A Helical Minibinder Against a YlbF Family Regulator

The target was a YlbF family regulator from Chloroflexota, or possibly one domain of it.

Target sequence: MAHEVLDRAHLEAMLVRLVPGQTPEKALARLLLEEAQRRLIRYRKMDRDFRQKYQVPFETFRERMLEMALSFEEEQDYFDWEMAVTGIEEMLKAIEELGSFDLL

Starting design, an 83-residue minibinder: SYDEIIAELDIEISIVADAAAGGNPIEGAILRVLRKIQEMYRVMKRNPNIPVLQELARKRIEYYLRQYRELQEALAREERRRR

Modelled complex:
């Protein structure tokens, strides 16, 4: 038997079901906004936890990474911290763009 | 290009994530390793002109690729034992 393919009509019906009272486009934008906000919270927590752990802002820790050999754990933390800092910027940009659709 | 590699990893991560939903810890470990490899390529893309980061990220990718291979072998052994 053929697998049901997610087509536009099916997707739109699911969006309206999940976010009643909205067009499918506004429902999708609302769900994307909520996901971006959840990710922003997670990235901000990661940035805060690393600031607490290392007692410096990210840019200072990056300078250390570039200038000296760090432990395996510190290198792992650098990569996770860079992801968090970059993710904050990306989520703020996404939230601003999604907010321009008059969803609220 | 880094964009092509990252996109190919998205596809593989999606496939492994579906498999890992069944709760197999080896598949979960493979998923985490693939995500780490993808993160390293994103670091390289964001820092194209910083040789220290390029080298460290490549070394880390090599490390994760070894783990990926070992985990795939472990998964294959587990699947043979289940038969």
């Amino acid at each position: 038997m053929a697998h049901e393919v997610l087509d536009r009509a099916h997707l739109e019906a699911m969006l309206v079901r999940l976010v009643p009272g909205q067009t499918p486009e506004k429902a999708l934008a609302r769900l994307l906004l909520e996901e971006a906000q959840r990710r922003l919270i997670r990235y901000r927590k990661m940035d805060r936890d690393f600031r607490q752990k290392y007692q410096v802002p990210f840019e200072t820790f990056r300078e250390r990474m570039l200038e000296m050999a760090l432990s395996f754990e510190e290198e792992q933390d650098y990569f996770d911290w860079e992801m968090a800092v970059t993710g904050i910027e990306e989520m703020l940009k996404a939230i601003e763009e999604l907010g321009s659709f008059d969803l609220l | 290009s880094y964009d092509e590699i990252i996109a190919e990893l998205d596809i593989e991560i999606s496939i492994v994530a579906d498999a890992a939903a069944g709760g197999n810890p080896i598949e979960g470990a493979i998923l985490r390793v693939l995500r780490k490899i993808q993160e390293m390529y994103r670091v390289m893309k964001r820092n194209p002109n910083i040789p220290v980061l390029q080298e460290l990220a490549r070394k880390r990718i090599e490390y994760y690729l070894r783990q990926y291979r070992e985990l795939q072998e472990a998964l294959a052994r587990e699947e043979r034992r289940r038969r």

All structures and outcomes described here came from computation, and none was measured in the laboratory.

The starting design laid its second and third helices against a helical face of the target. From helix 2, Glu39, Met40 and Val43 gathered around target Phe79, flanked by salt bridges from Lys36 to target Asp80 and from Arg46 to target Glu82. Asn47, in the following loop, hydrogen-bonded to target Arg62 and Glu82. On helix 3, Val52, Leu53 and Leu56 covered a hydrophobic patch formed by the target's Met65, Leu66 and Tyr78, while Arg60, Tyr63 and Tyr64 met the region around its Phe72, Glu75 and Gln76. Each step mutated the incumbent, the best design so far, and was judged against it.

1. The first step combined Lys36→Arg and Tyr64→Lys. The lysine had paired with target Asp80, and the tyrosine had hydrogen-bonded to target Gln76. The variant ranked worse and was set aside. Arg36 kept the salt bridge and reached the backbone of target Gln76, but Lys64 found no lasting partner. Binder Tyr63 also left target Phe72, although binder Ala57 gained contact with target Phe79. The losses at the tyrosines probably outweighed the gains.

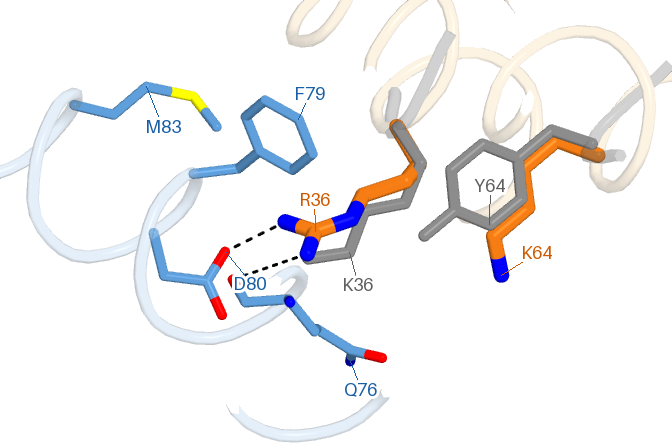
Lys36→Arg and Tyr64→Lys, with old side chains in gray, new ones in orange, and target Gln76, Phe79, Asp80 and Met83 in blue. In every panel, a dashed line is a polar contact in that particular model; the text counts only contacts that most of the models share.

2. Glu39→Gln and Arg42→Gln removed charges from helix 2. The glutamate had touched target Phe79 and Met83 and bonded to the backbone of target Asp80, close to that residue's negative charge; the arginine had no regular partner. This design was expected to be a stronger binder and became the incumbent. Gln39 lay against target Phe79 and hydrogen-bonded to its backbone and to target Asp80. Replacing repulsion with a hydrogen bond is a plausible explanation, though neither mutation was tested alone.

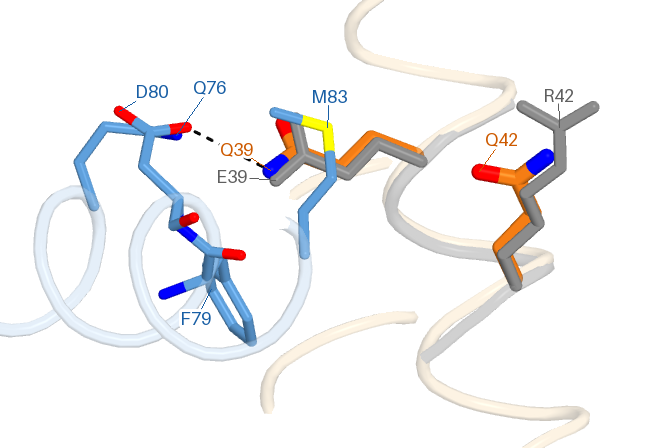
Glu39→Gln and Arg42→Gln, with target Gln76, Phe79, Asp80 and Met83.

3. Asp10→Glu lengthened a helix 1 side chain that had no persistent contact with the target. The ranking was essentially unchanged, and the incumbent stayed. Glu10 likewise engaged nothing on the target, consistent with a conservative change away from the interface.

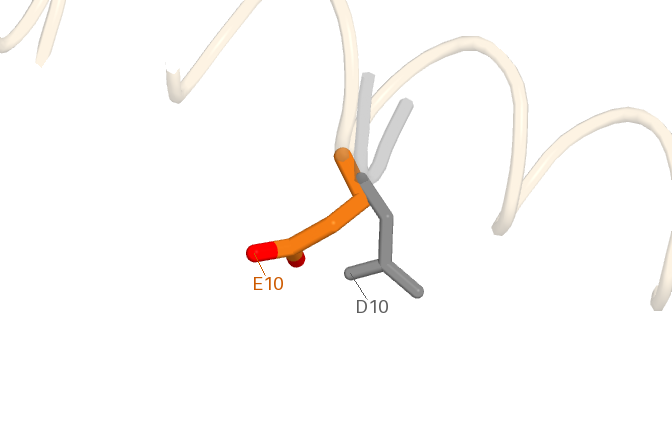
Asp10→Glu, with no target residue near enough to be drawn.

4. Arg46→His was paired with Leu53→Phe. The arginine had bridged to target Glu82 and rested on Thr86, while the leucine had covered target Met65, Leu66 and Tyr78. The pair ranked far worse and was dropped. Phe53 retained the patch and added target Arg62, but His46 lost hold of the target. Histidine is shorter than arginine and mostly uncharged, so the missing salt bridge was the likelier cause.

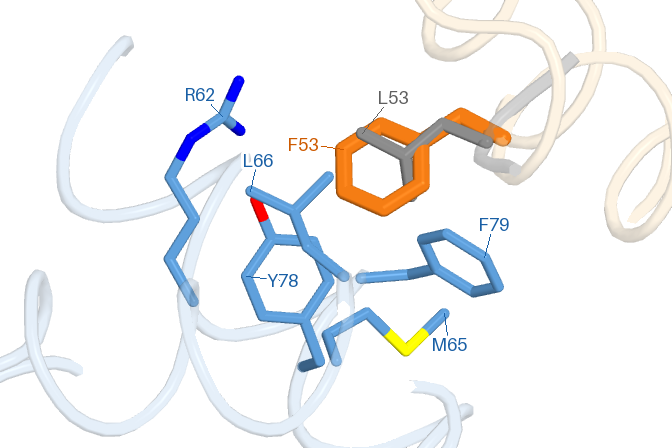
Leu53→Phe among target Arg62, Met65, Leu66, Tyr78 and Phe79.

5. Gln39→His, Leu53→Phe and Arg60→Trp introduced rings on both contact helices. Gln39 had bonded to target Phe79 and Asp80, Leu53 had occupied the hydrophobic patch, and Arg60 had paired with target Glu75 while contacting Phe72, Gln76 and Phe79. The result ranked about level with the incumbent, which was retained. His39 bonded to target Glu82, Phe53 again reached target Arg62, and Trp60 spread over the arginine's former partners. Binder Lys59 took over the salt bridge to target Glu75, while binder Asn47 lost its bond to target Glu82. Gains and losses may have cancelled.

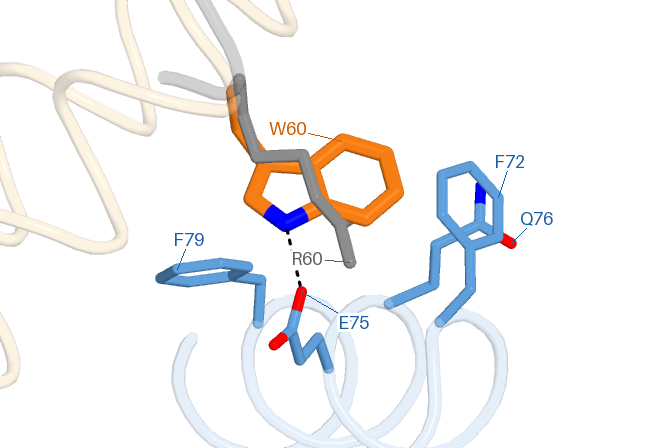
Arg60→Trp beside target Phe72, Glu75, Gln76 and Phe79.

6. Val43→Ser replaced a helix 2 residue that had leaned on target Phe79. The variant ranked better and was carried forward. Ser43 still touched that residue and added a hydrogen bond to target Glu82, although binder Arg60 slipped off target Phe79. A small hydroxyl-bearing side chain apparently suited this border between an aromatic ring and a carboxylate.

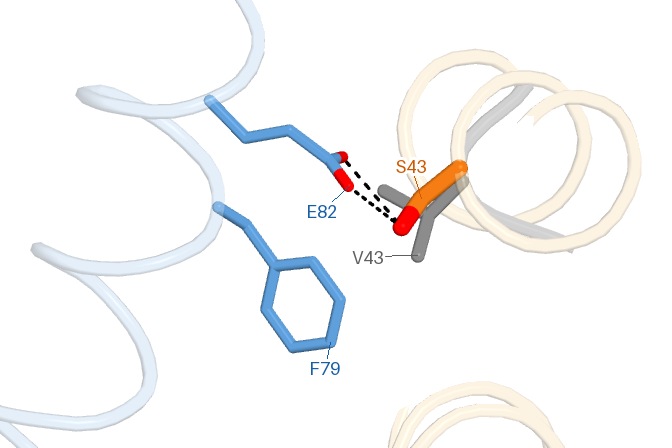
Val43→Ser beside target Phe79 and Glu82.

7. Next came Asn47→Asp and Leu53→Arg. The asparagine had bonded to target Arg62 and Glu82, and the leucine had lain against target Met65, Tyr78 and Phe79. A far weaker binder was predicted, and the incumbent stood. The complex could not be modelled reliably, leaving the new contacts unknown. Aspartate may have been repelled by target Glu82, and arginine would have brought charge into a hydrophobic patch.

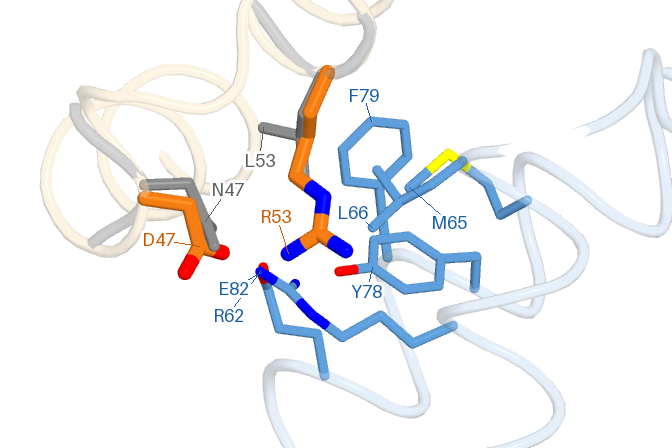
Leu53→Arg and Asn47→Asp laid onto the earlier design's pose, with target Arg62, Met65, Leu66, Tyr78, Phe79 and Glu82.

8. Asp10→Glu returned alongside Leu56→Ala and Arg60→Ser. Asp10 lay outside the interface, Leu56 had touched target Met65, Glu75 and Phe79, and Arg60 had engaged target Phe72 and Glu75. The combination ranked better, and all three mutations entered the incumbent. Ala56 touched target Phe79, Ser60 hydrogen-bonded to target Gln76, and Glu10 remained unengaged. Binder Tyr64 settled against target Gln76, and binder Gln39 shifted its packing from target Phe79 to Met83. Given the neutral third step, the shorter helix 3 side chains were probably responsible, perhaps by allowing a closer fit.

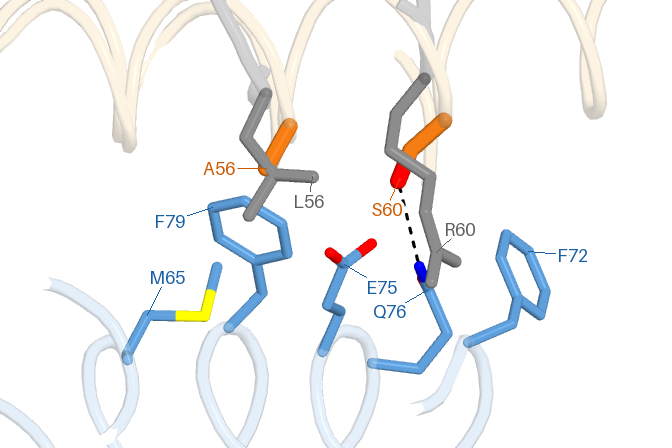
Arg60→Ser and Leu56→Ala, with target Met65, Phe72, Glu75, Gln76 and Phe79.

9. Ala56→Glu and Ala57→Ser altered neighbouring residues that both rested on target Phe79. The variant ranked far worse and was discarded. No dependable binding arrangement emerged. Polar groups may have been poorly accommodated against the phenyl ring, and the new glutamate could also have been repelled by target Glu75.

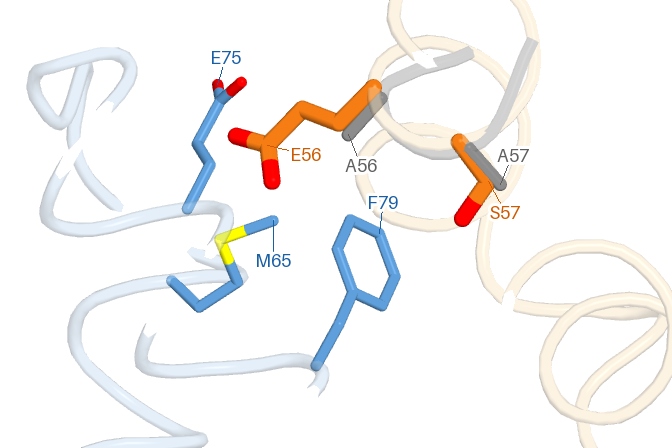
Ala56→Glu and Ala57→Ser superimposed on the earlier design's pose, with target Met65, Glu75 and Phe79.

10. Met40→Phe, Ala56→Asn and Ser60→Tyr were made together. The methionine and alanine had contacted target Phe79, and the serine had bonded to target Gln76. This design was expected to be a weaker binder and was not kept. All the new side chains touched target Phe79; Asn56 also reached target Met65, and Tyr60 met target Phe72, Glu75 and Gln76. However, binder Tyr63 and Tyr64 lost their packing against target Phe72 and Gln76, suggesting that added bulk displaced that part of helix 3.

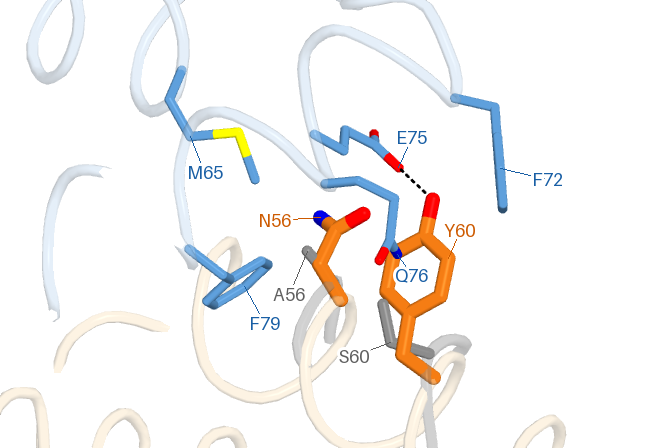
Ser60→Tyr and Ala56→Asn, with target Met65, Phe72, Glu75, Gln76 and Phe79.

11. Met40→Lys put a charge on a side chain that had lain against target Phe79. The ranking hardly moved, so methionine stayed. Lys40 preserved that contact and bonded to target Gln76, which binder Tyr64 released. Binder Gln39 traded its bond to the backbone of target Phe79 for packing against that residue. The interface seemed to have exchanged contacts without net benefit.

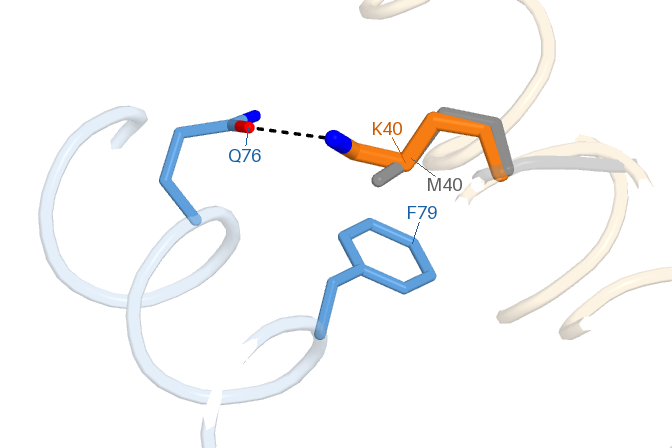
Met40→Lys beside target Gln76 and Phe79.

12. Ser43→Glu was combined with Tyr63→Lys. The serine had touched target Phe79 and bonded to Glu82, and the tyrosine had rested on target Phe72. Ranking far worse, the variant was rejected. Its placement on the target was too uncertain to assign contacts. A carboxylate facing target Glu82 and the loss of aromatic packing were both plausible causes.

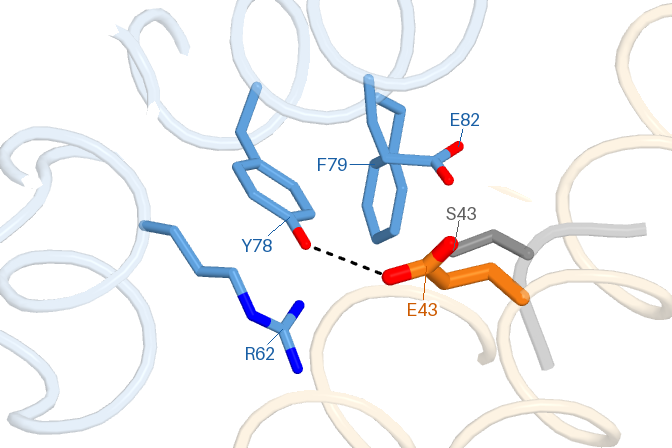
Ser43→Glu, with target Arg62, Tyr78, Phe79 and Glu82.

13. Gln39→Met and Ser43→Asn changed successive turns of helix 2. The glutamine had bonded to target Asp80 and the Phe79 backbone and touched Met83; the serine had bonded to target Glu82. The design was expected to be a much weaker binder and went no further. Met39 contacted target Phe79 and Met83, and Asn43 touched target Phe79, but neither formed hydrogen bonds with the target. The binder shifted, and its Asn47 released target Glu82, pointing to a disrupted polar network.

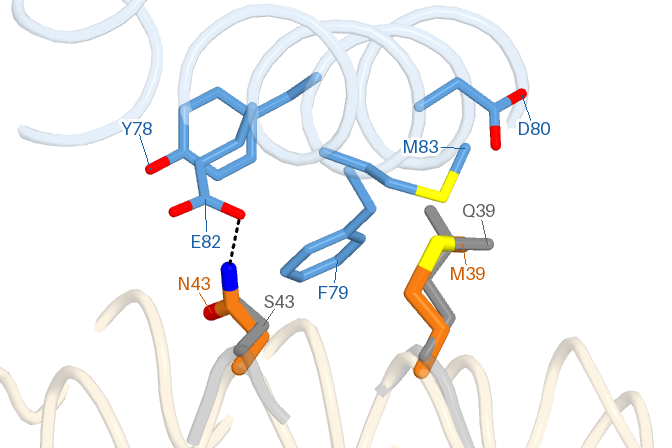
Gln39→Met and Ser43→Asn, with target Tyr78, Phe79, Asp80, Glu82 and Met83.

14. Asn47→Leu and Lys59→Leu replaced, respectively, the hydrogen-bonding partner of target Arg62 and Glu82 and the salt-bridge partner of target Glu75. The pair ranked far worse, leaving the incumbent in place. No trustworthy model of the complex was obtained. Leucine can supply neither interaction, so charged target groups may have been left unsatisfied.

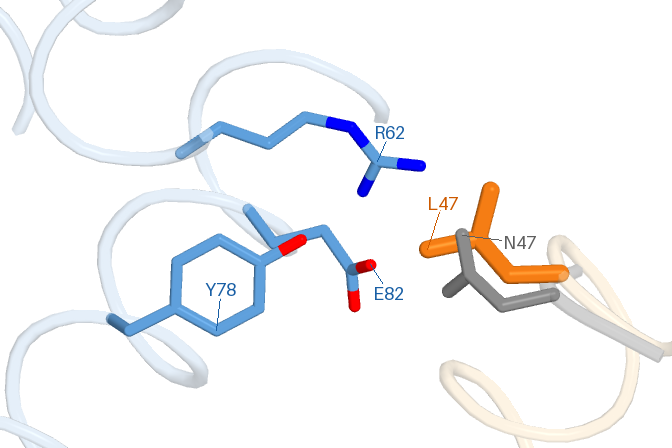
Asn47→Leu laid onto the earlier design's pose, with target Arg62, Tyr78 and Glu82.

15. Gln39→Phe, made alone, exchanged the residue that had bonded to target Asp80 and the Phe79 backbone and rested on Met83. The prediction was for a far weaker binder, and glutamine was retained. Phe39 lay against target Phe79, Glu82 and Met83, while binder Tyr64 lost its packing with target Gln76. Added nonpolar surface apparently could not repay the lost hydrogen bonds.

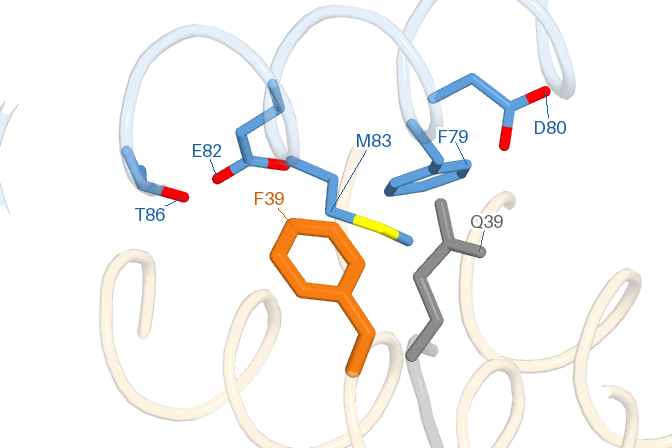
Gln39→Phe among target Phe79, Asp80, Glu82, Met83 and Thr86.

16. Ser43→Val accompanied Arg46→Tyr and Ala56→Trp. The serine and arginine had both engaged target Glu82, and the alanine, like the serine, had touched target Phe79. This variant ranked far worse and was abandoned. It could not be positioned on the target with confidence. Valine reversed the gain of step 6, tyrosine could not form the salt bridge, and tryptophan may have crowded the interface, but their shares could not be separated.

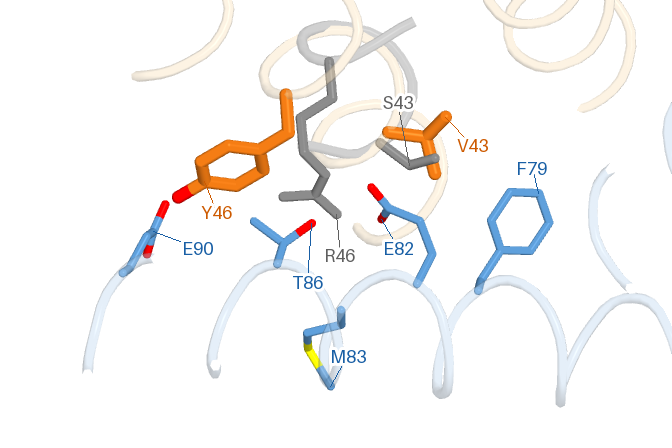
Arg46→Tyr and Ser43→Val, with target Phe79, Glu82, Met83, Thr86 and Glu90.

17. Ser43→Arg placed a positive charge where serine had met target Phe79 and Glu82. It ranked far worse, and serine remained. Arg43 formed a salt bridge with target Glu82, touched target Phe79 and bonded to its backbone, but binder Gln39 lost its contacts with that backbone and with target Asp80 and Met83. The long side chain probably displaced a neighbour worth more than the new charge pair.

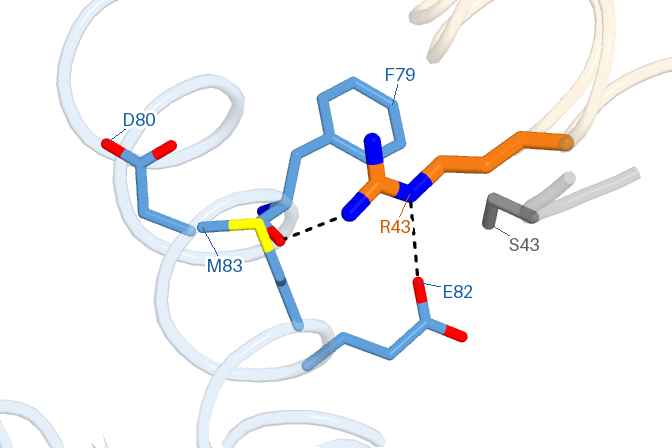
Ser43→Arg, with target Phe79, Asp80, Glu82 and Met83.

The best design overall was the incumbent from step 8, which ranked far better than the start and had a confidently predicted interface. It carried Asp10→Glu, Glu39→Gln, Arg42→Gln, Val43→Ser, Leu56→Ala and Arg60→Ser.

Final sequence: SYDEIIAELEIEISIVADAAAGGNPIEGAILRVLRKIQQMYQSMKRNPNIPVLQEAARKSIEYYLRQYRELQEALAREERRRR

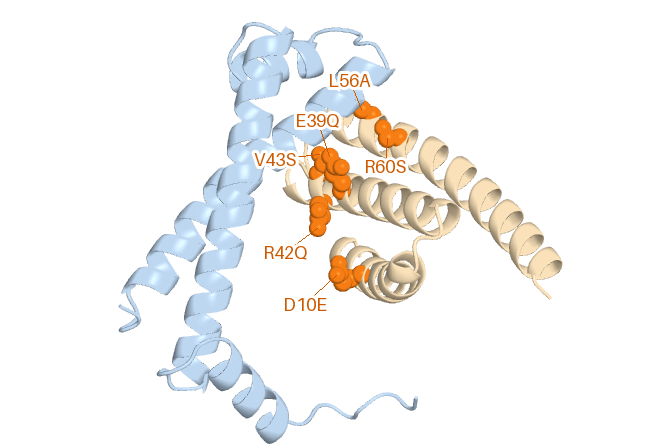
The whole final complex, with the target in pale blue, the binder in pale orange, and side chains that differ from the start as orange spheres.

The predictions favored a binder that surrounded target Phe79 with Met40 and the small residues Ser43, Ala56 and Ala57, while offering polar partners to the nearby acids. Single mutations gave the clearest evidence: binder position 39 preferred a hydrogen-bonding glutamine to phenylalanine beside target Asp80, and position 43 preferred serine to valine or arginine beside target Glu82.

Other preferences rested on combined mutations and were less certain. Binder Lys36, Arg46 and Lys59 supplied positive charges for target Asp80, Glu82 and Glu75, and the amide of binder Asn47 linked target Arg62 and Glu82. On helix 3, the favored arrangement had hydrophobic Leu53 over target Met65, Leu66 and Tyr78, aromatic Tyr63 against target Phe72, and Ser60 and Tyr64 bonded to target Gln76.

The predictions generally disfavored acids facing the target's carboxylates, charges replacing the binder's packing residues at 53, 56, 63 or 64, and nonpolar replacements for its hydrogen-bonding residues. Larger side chains often added contacts, but brought no predicted gain when neighbouring residues lost theirs.